The target is a thioredoxin from Oscillospiraceae, a member of a family of small proteins that reduce disulfide bonds. The site takes in its active-site motif, the helix running on from it, and two neighbouring loops.

Target sequence: MIVNLDKNSFKTAIQSEKPILVDFWASWCAPCMMQGEILHQLDEKYPDLQIGKVNVDENRELAMQFRVDSIPTMILFKNNKPLELLIGLRPTDALLELFKKHGASV

The binder is a nanobody, and it starts as: QVQLQESGGGLVQAGGSLRLSCAASGNVFGLDALGWYRQAPGKEREFVAGILNDLTVYADSVKGRFTISRDNAKNTVYLQMNSLKPEDTAVYYCAASGFGGYYDYWGQGTQVTVSS

The predicted pose of the binder on its target:
């Protein structure tokens, strides 16, 4: 399931005992739009995977807190801990492998 | 500095085909991913198709109808558009991602008009 996150919902989402992939993006960012389609297709095939999206223009404090210097950047969280940092575009197979590595059932 | 130039747009009847080209010139080192985007009047710009290394990605609305390909020797990416529909009418933009995943470069766009 893909959900849009703000500062408050982000704090709740990353506490999950299941891995959640958080995508930091902006509407002016062309590769972010490509990454968004990759995430959409991943979600269609594996709807139980948790995916959050953080618009960096609407959530600048979050982007600064996690030192997001370029976009797209994705961070995989579990139990309130950042487990993987992905800078730049990633295909569905690479993302699926990271979810499996951190205990997602596929 | 990289410049992207789209070409191949035009007017075509529904069911027809067009082939778009996007030529990159200038300092093209470090370009990692290339993609096509489109914007219809009164709508937000949307992703159409892209190449990330050896992998192609398509929006659901164009899967099976559009094919993206790349000629690295010419620094050119192509979008073969088949079975065109009036809903495909838009300005089509090429964009390239620099190394590290942020975009530096957009083309000026080429108009595609599909008449019923």
């Amino acid at each position: 399931m893909i959900v849009n996150l703000d500062k408050n919902s982000f704090k709740t989402a990353i506490q999950s005992e299941k891995p959640i992939l958080v995508d930091f993006w902006a509407s002016w960012c062309a590769p972010c739009m490509m990454q968004g389609e990759i995430l959409h297709q991943l979600d269609e095939k594996y709807p139980d995977l948790q995916i959050g999206k953080v618009n960096v223009d609407e959530n600048r404090e979050l982007a600064m807190q996690f030192r997001v210097d370029s976009i797209p950047t994705m961070i995989l969280f579990k139990n309130n801990k950042p487990l993987e940092l992905l800078i730049g575009l990633r295909p569905t197979d690479a993302l699926l492998e990271l979810f499996k590595k951190h205990g997602a059932s596929v | 500095q990289v410049q992207l130039q789209e070409s191949g747009g035009g007017l075509v009847q529904a069911g027809g085909s067009l082939r778009l080209s996007c030529a990159a010139s200038g300092n093209v080192f470090g370009l990692d991913a290339l993609g096509w985007y489109r914007q219809a009047p009164g709508k937000e710009r949307e992703f159409v198709a892209g190449i990330l290394n050896d992998l192609t990605v398509y929006a659901d609305s164009v899967k099976g109808r559009f094919t993206i390909s790349r000629d690295n020797a010419k620094n050119t990416v192509y979008l073969q558009m088949n079975s065109l529909k009036p809903e495909d009418t838009a300005v089509y933009y090429c964009a390239a991602s620099g190394f590290g995943g942020y975009y530096d470069y957009w083309g000026q766009g080429t108009q595609v008009t599909v008449s019923s």

All structures here are computed, and mutants are judged on their predicted interfaces, with no affinities measured. Numbering runs sequentially along each chain, without an antibody scheme. Mutations are always in the binder, and the parent is the best design so far.

At the start, the binder's framework residues Y37, F47 and W106 cover target A30, M33, M34 and E37. In CDR2, L52, L55 and V57 extend the contact to target I38, L89 and P91. CDR3 rests S97 on target P31 and Y102 on target S70.

The first mutant, S97R with Y103A, ranks about level with the parent. Arginine keeps the contact with target P31 and adds a hydrogen bond to the backbone of target I71, while position 103 has no stable partner either way. The extra bond brings no net benefit, and neither mutation is kept.

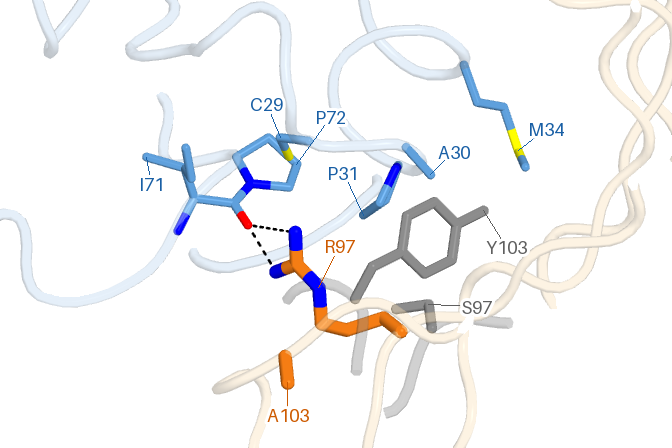
S97R and Y103A near target P31, I71 and P72, with old side chains in gray, new ones in orange and target residues in blue. These views use one predicted model apiece and draw its polar contacts as dashes; only those that persist from model to model count as bonds in the text.

With G50R and Y103F, computed binding goes down sharply. Binder G50 grazes target M34 in the parent, and the mutant cannot be placed reliably on the target. Since Y103 has no lasting contact to lose, the likelier cause is a long, charged side chain where there is little room.

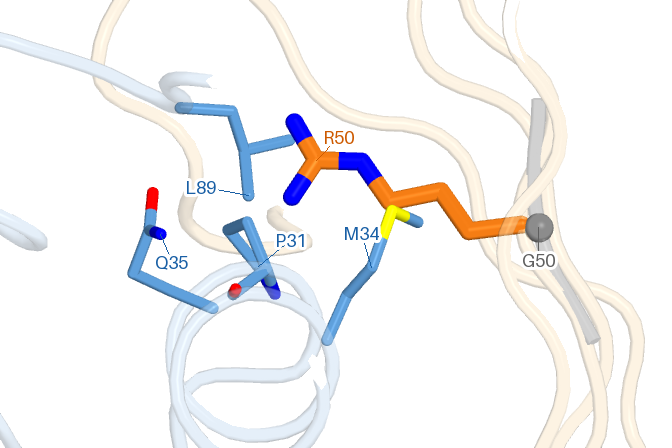
G50R laid onto the parent's pose, near target P31, M34 and L89.

V57Y with A59L ranks far lower. Binder V57 lies against target E37 and I38, and A59 just reaches the same glutamate. Enlarging both may crowd the helix, but the mutant has no dependable pose in which to check.

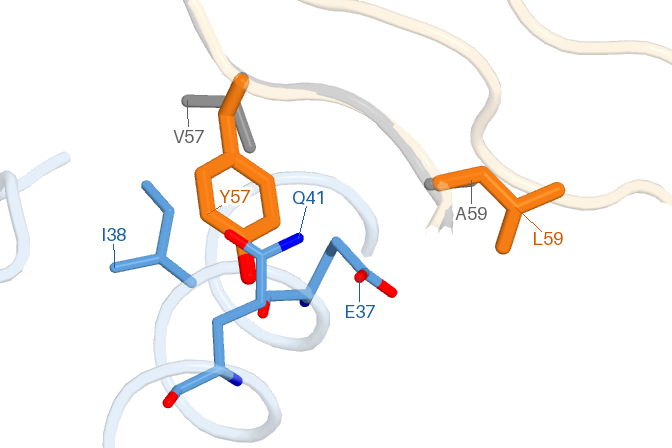
V57Y and A59L superimposed on the parent's pose, beside target E37, I38 and Q41.

Combining Y58W, G101S and Y103K leaves computed binding essentially unchanged. Position 58 hydrogen-bonds to target Q41 through its backbone, so the bond survives a change of ring. Residue 101 still skims target I71, and 103 remains unengaged. New contacts from binder Y102 to target D69 and from binder D104 to target A30 make no evident difference, and the parent stays.

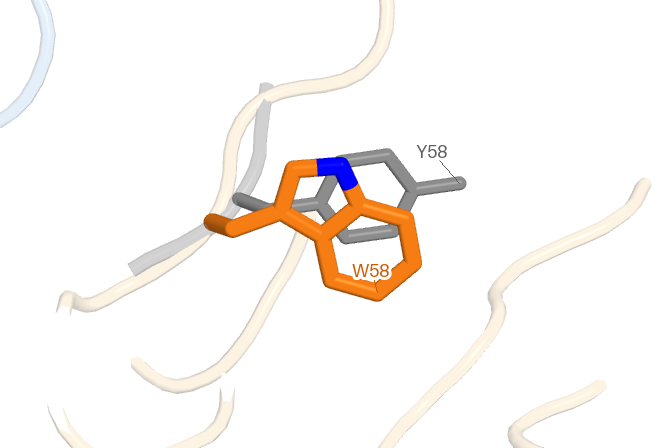
Y58W, with no target residue near enough to be drawn.

G35F, A59G and Y103L together are predicted to diminish binding greatly. Like G50, binder G35 sits at the edge of target M34, where a phenyl ring may not fit. The light contact of A59 with target E37 is also at stake, and without a credible complex the effects cannot be separated.

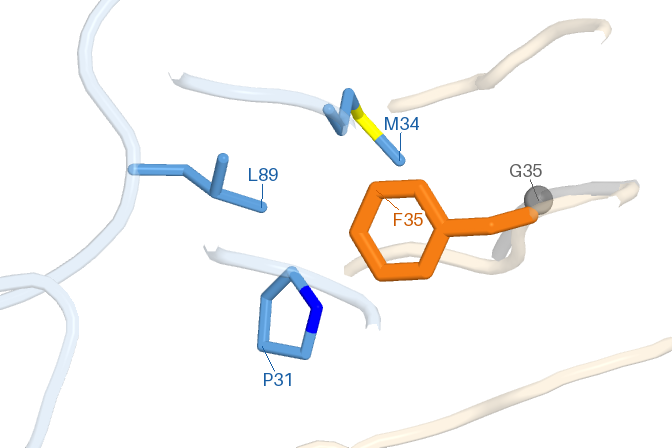
G35F placed on the parent's pose, among target P31, M34 and L89.

The modelled interaction gets much weaker with G50L, G100P and Y103F, and no clear binding mode remains. Leucine would suit a methionine neighbour chemically, so any trouble beside target M34 is probably one of space. Proline may also restrict CDR3 where G100 brushes target S70, I87 and G88.

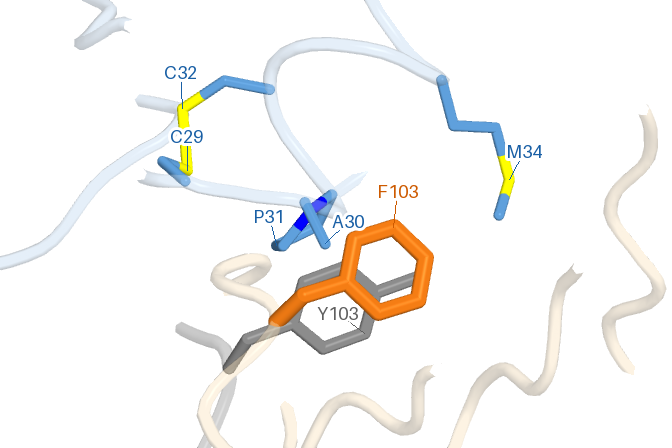
Y103F overlaid on the parent's pose, near target C29, A30, P31 and C32.

Next, G50W with G101I is expected to hurt badly. These glycines lie just within reach of target M34 and I71, respectively, and the mutant no longer settles on the site. Either bulky replacement could hold the two surfaces apart.

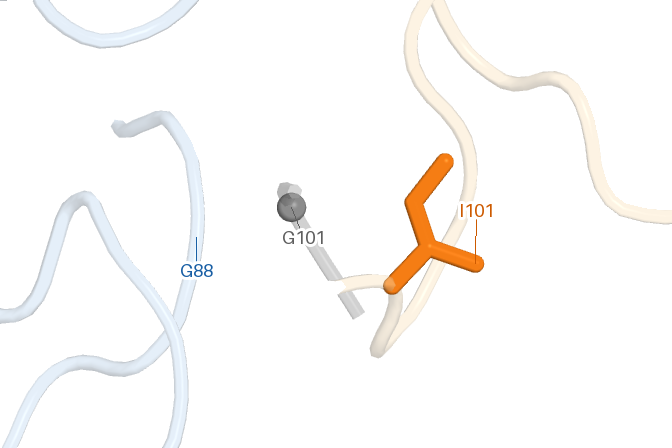
G101I laid onto the parent's pose, next to target G88.

For Y102G with Y103T, computed binding drops steeply. The ring that lay against target S70 is gone, along with its aromatic neighbour, and the binder's placement becomes uncertain. Position 103 has already accepted alanine and lysine, which points toward Y102G, perhaps through lost packing or a floppier loop.

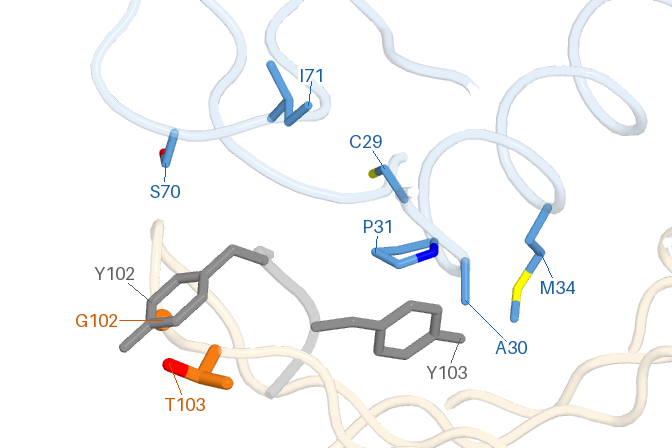
Y102G and Y103T on the parent's pose, with target P31, S70 and I71.

The mutant carrying F99V, G100D and D104N ranks far higher. Where F99 had no persistent contact, V99 lies against target L89 and forms a backbone-to-backbone hydrogen bond with it. N104, also newly engaged, hydrogen-bonds to the backbone of target W28 and A30. That makes chemical sense, since an amide can donate to a carbonyl and a charged aspartate cannot. D100 only skims target I87 and G88. CDR3 seems to be fastened on both sides of the site now, though no single mutation can take the credit. All three enter the new parent.

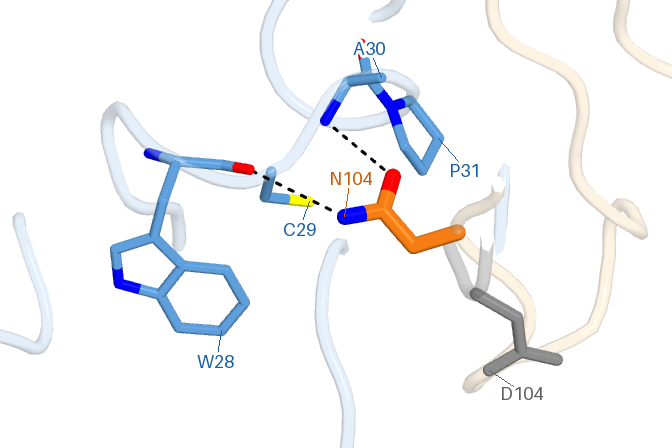
D104N beside target W28, C29, A30 and P31.

On this parent, G50A with D100N makes the modelled interaction much weaker. Both positions had only glancing contacts, 50 with target M34 and 100 with target I87 and G88, yet the mutant has no trustworthy pose. Given the earlier substitutions at 50, even a methyl group may be too much there.

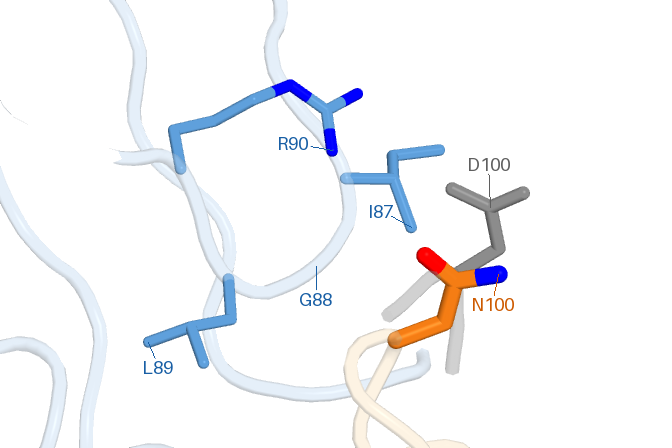
D100N near target I87, G88, L89 and R90.

G50S, L52M and G101D send computed binding far down, leaving the complex poorly defined. Methionine could disturb the fit of L52 against target L89 and P91, and aspartate brings a charge close to target I71 and G88. Still, losing G50 is the recurring suspect.

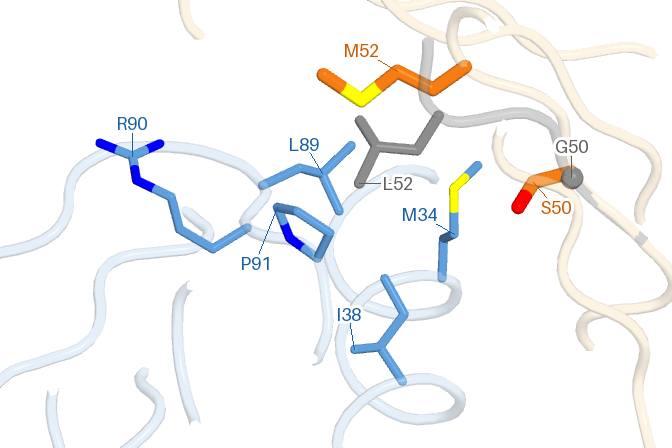
L52M and G50S superimposed on the parent's pose, facing target M34, I38, L89 and P91.

Pairing V57K with G101L is expected to hurt severely. Lysine might look like a partner for target E37, but the valine it replaces also lies against the nonpolar target I38. Leucine meanwhile adds bulk near target I71 and G88. No convincing arrangement emerges, and either mutation could be responsible.

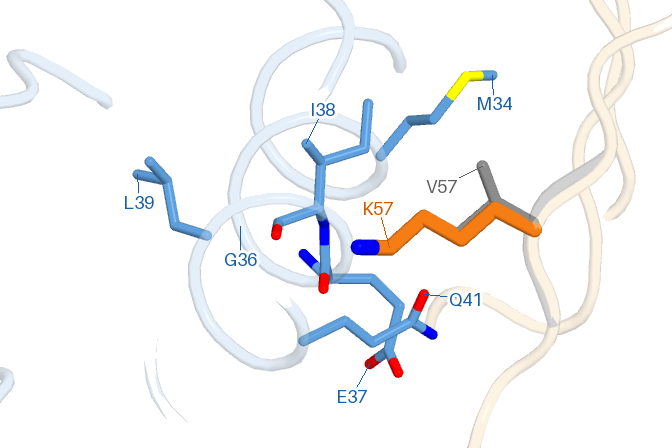
V57K placed on the parent's pose, along target M34, E37, I38 and Q41.

A mutant with G35N, A95V and N104D ranks far below the parent. Returning to aspartate removes the amide that bonds to the backbone of target W28 and A30, a plausible cost. But the other mutations enlarge small residues next to target M34 and A30, and the pose is too uncertain to divide the blame.

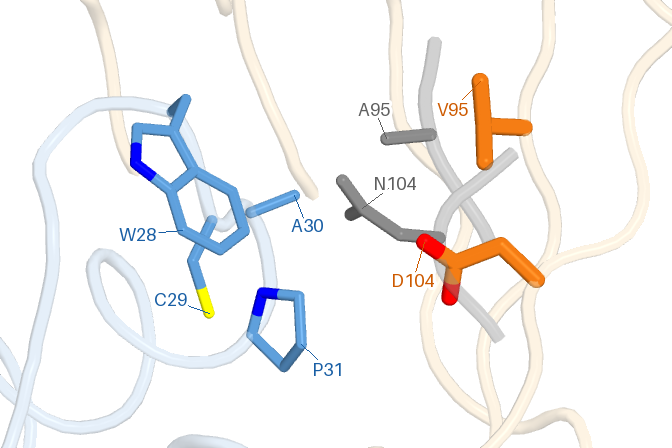
N104D and A95V near target W28, C29, A30 and P31.

L52Y with S97A is predicted to boost binding. Tyrosine keeps leucine's contacts with target L89 and P91 and reaches M34 and I38 as well, bridging the target's loop and helix. A97 still sits against target P31, so that contact needs no hydroxyl, and binder W106 gains a hydrogen bond to the backbone of target W28. The ring's wider coverage of nonpolar surface is an attractive explanation, though it is not tested alone. Both mutations are carried forward.

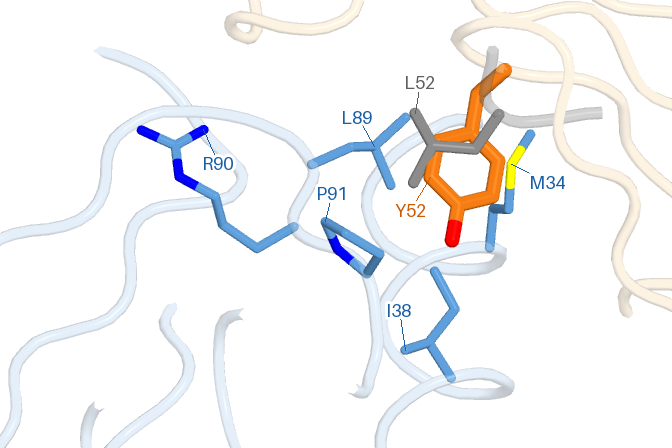
L52Y among target M34, I38, L89 and P91.

Computed binding goes up with V28T and G98S. Binder residue 28 has no regular contact before or after, and 98 stays at the fringe of target P31, so the contacts do not explain the gain. An effect on loop shape is possible. This mutant becomes the parent.

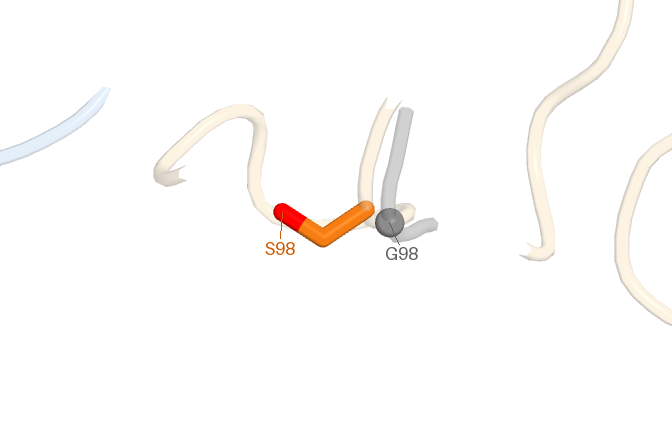
G98S, with no target residue within drawing distance.

With A33V and D100I, the modelled interaction gets weaker. Binder A33 only brushed target L89, whereas valine presses against both target P31 and L89. Isoleucine meets target I87, but the backbone hydrogen bond that D100 makes to target S70 in this parent disappears. Elsewhere, binder L55 gains target M34 and V57 regains target E37 and I38, while binder R45 loses target M33 and Y52 loses target M34. The added packing may not repay the loss of a polar residue and its bond at 100. The parent is retained.

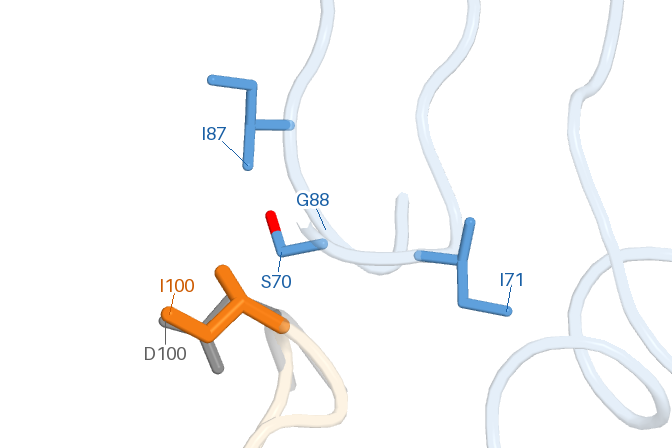
D100I beside target S70, I71, I87 and G88.

L55H with D100N makes no appreciable difference to the ranking, and is not adopted. Histidine lies against target P91 as leucine did, and asparagine preserves the backbone bond to target S70. The charge at 100 therefore looks dispensable, which strengthens the case against G50A in its earlier pairing with D100N.

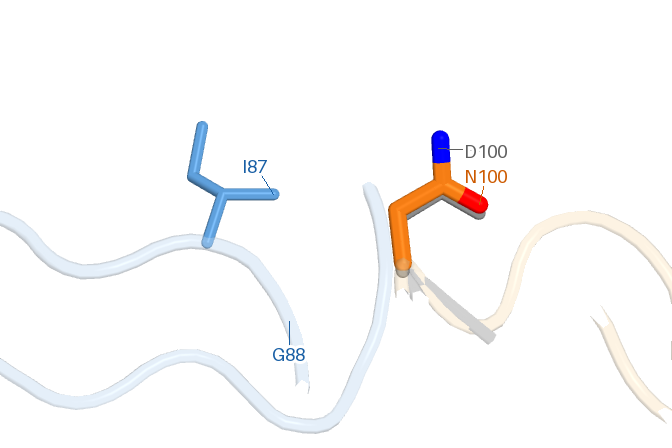
D100N next to target I87 and G88.

After L34F and V99I, computed binding holds steady. Binder residue 34 remains marginal to target M34, and isoleucine, β-branched like valine, keeps both the packing and the backbone bond with target L89. Binder V57 picks up target E37 and I38, and N104 leans on target A30, but this is not enough to displace the parent.

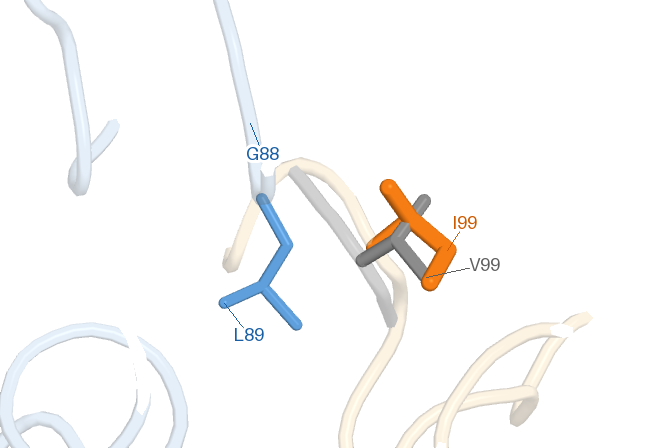
V99I alongside target G88 and L89.

D32E with A33V ranks about the same as the parent, which stays. Neither acid at binder position 32 engages the target. V33 again meets target P31 and L89, with the same shifts at binder R45, Y52, L55 and V57 seen alongside D100I. As those changes carry no net penalty here, D100I is the likelier cause of that earlier decline.

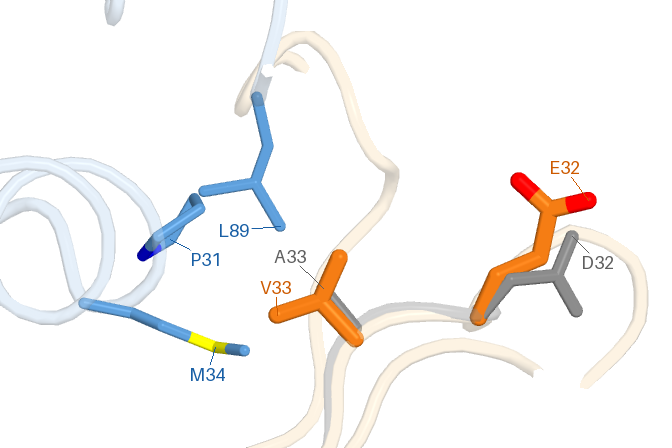
A33V and D32E near target P31, M34 and L89.

The best design overall is the parent that emerges from V28T and G98S, which also carries L52Y, S97A, F99V, G100D and D104N. It ranks far higher than the starting nanobody, and its interface is predicted with confidence.

Final sequence: QVQLQESGGGLVQAGGSLRLSCAASGNTFGLDALGWYRQAPGKEREFVAGIYNDLTVYADSVKGRFTISRDNAKNTVYLQMNSLKPEDTAVYYCAAASVDGYYNYWGQGTQVTVSS

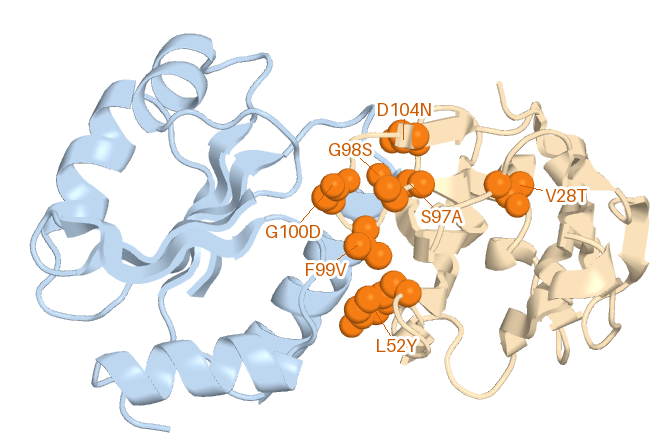
The final complex, with the target in pale blue, the binder in pale orange and side chains that differ from the start as orange spheres.

Against this target, the predictions favor a close nonpolar fit secured by hydrogen bonds involving the backbone. Binder Y37, R45, F47 and W106, never varied here, cover the stretch from target W28 to E37. The favored CDR3 has a small residue at 97 against target P31, valine or isoleucine at 99 against target L89, aspartate or asparagine at 100 near target S70, and an amide at 104 for the backbone of target A30. In CDR2, tyrosine at 52 spans target M34, I38, L89 and P91, while either leucine or histidine serves at 55. Binder T28 and S98 are favored as a pair, for reasons the contacts leave open.

The predictions argue most consistently against any side chain at binder position 50, beside target M34. More tentatively, since the mutations come in groups, they disfavor replacing binder G35, putting a large or charged residue at 57, placing isoleucine or proline at 100, going beyond serine in size at 101, and stripping the ring from 102. Extra contacts alone do not reliably raise computed binding, and the small residues that seem to let the two surfaces meet are best kept small.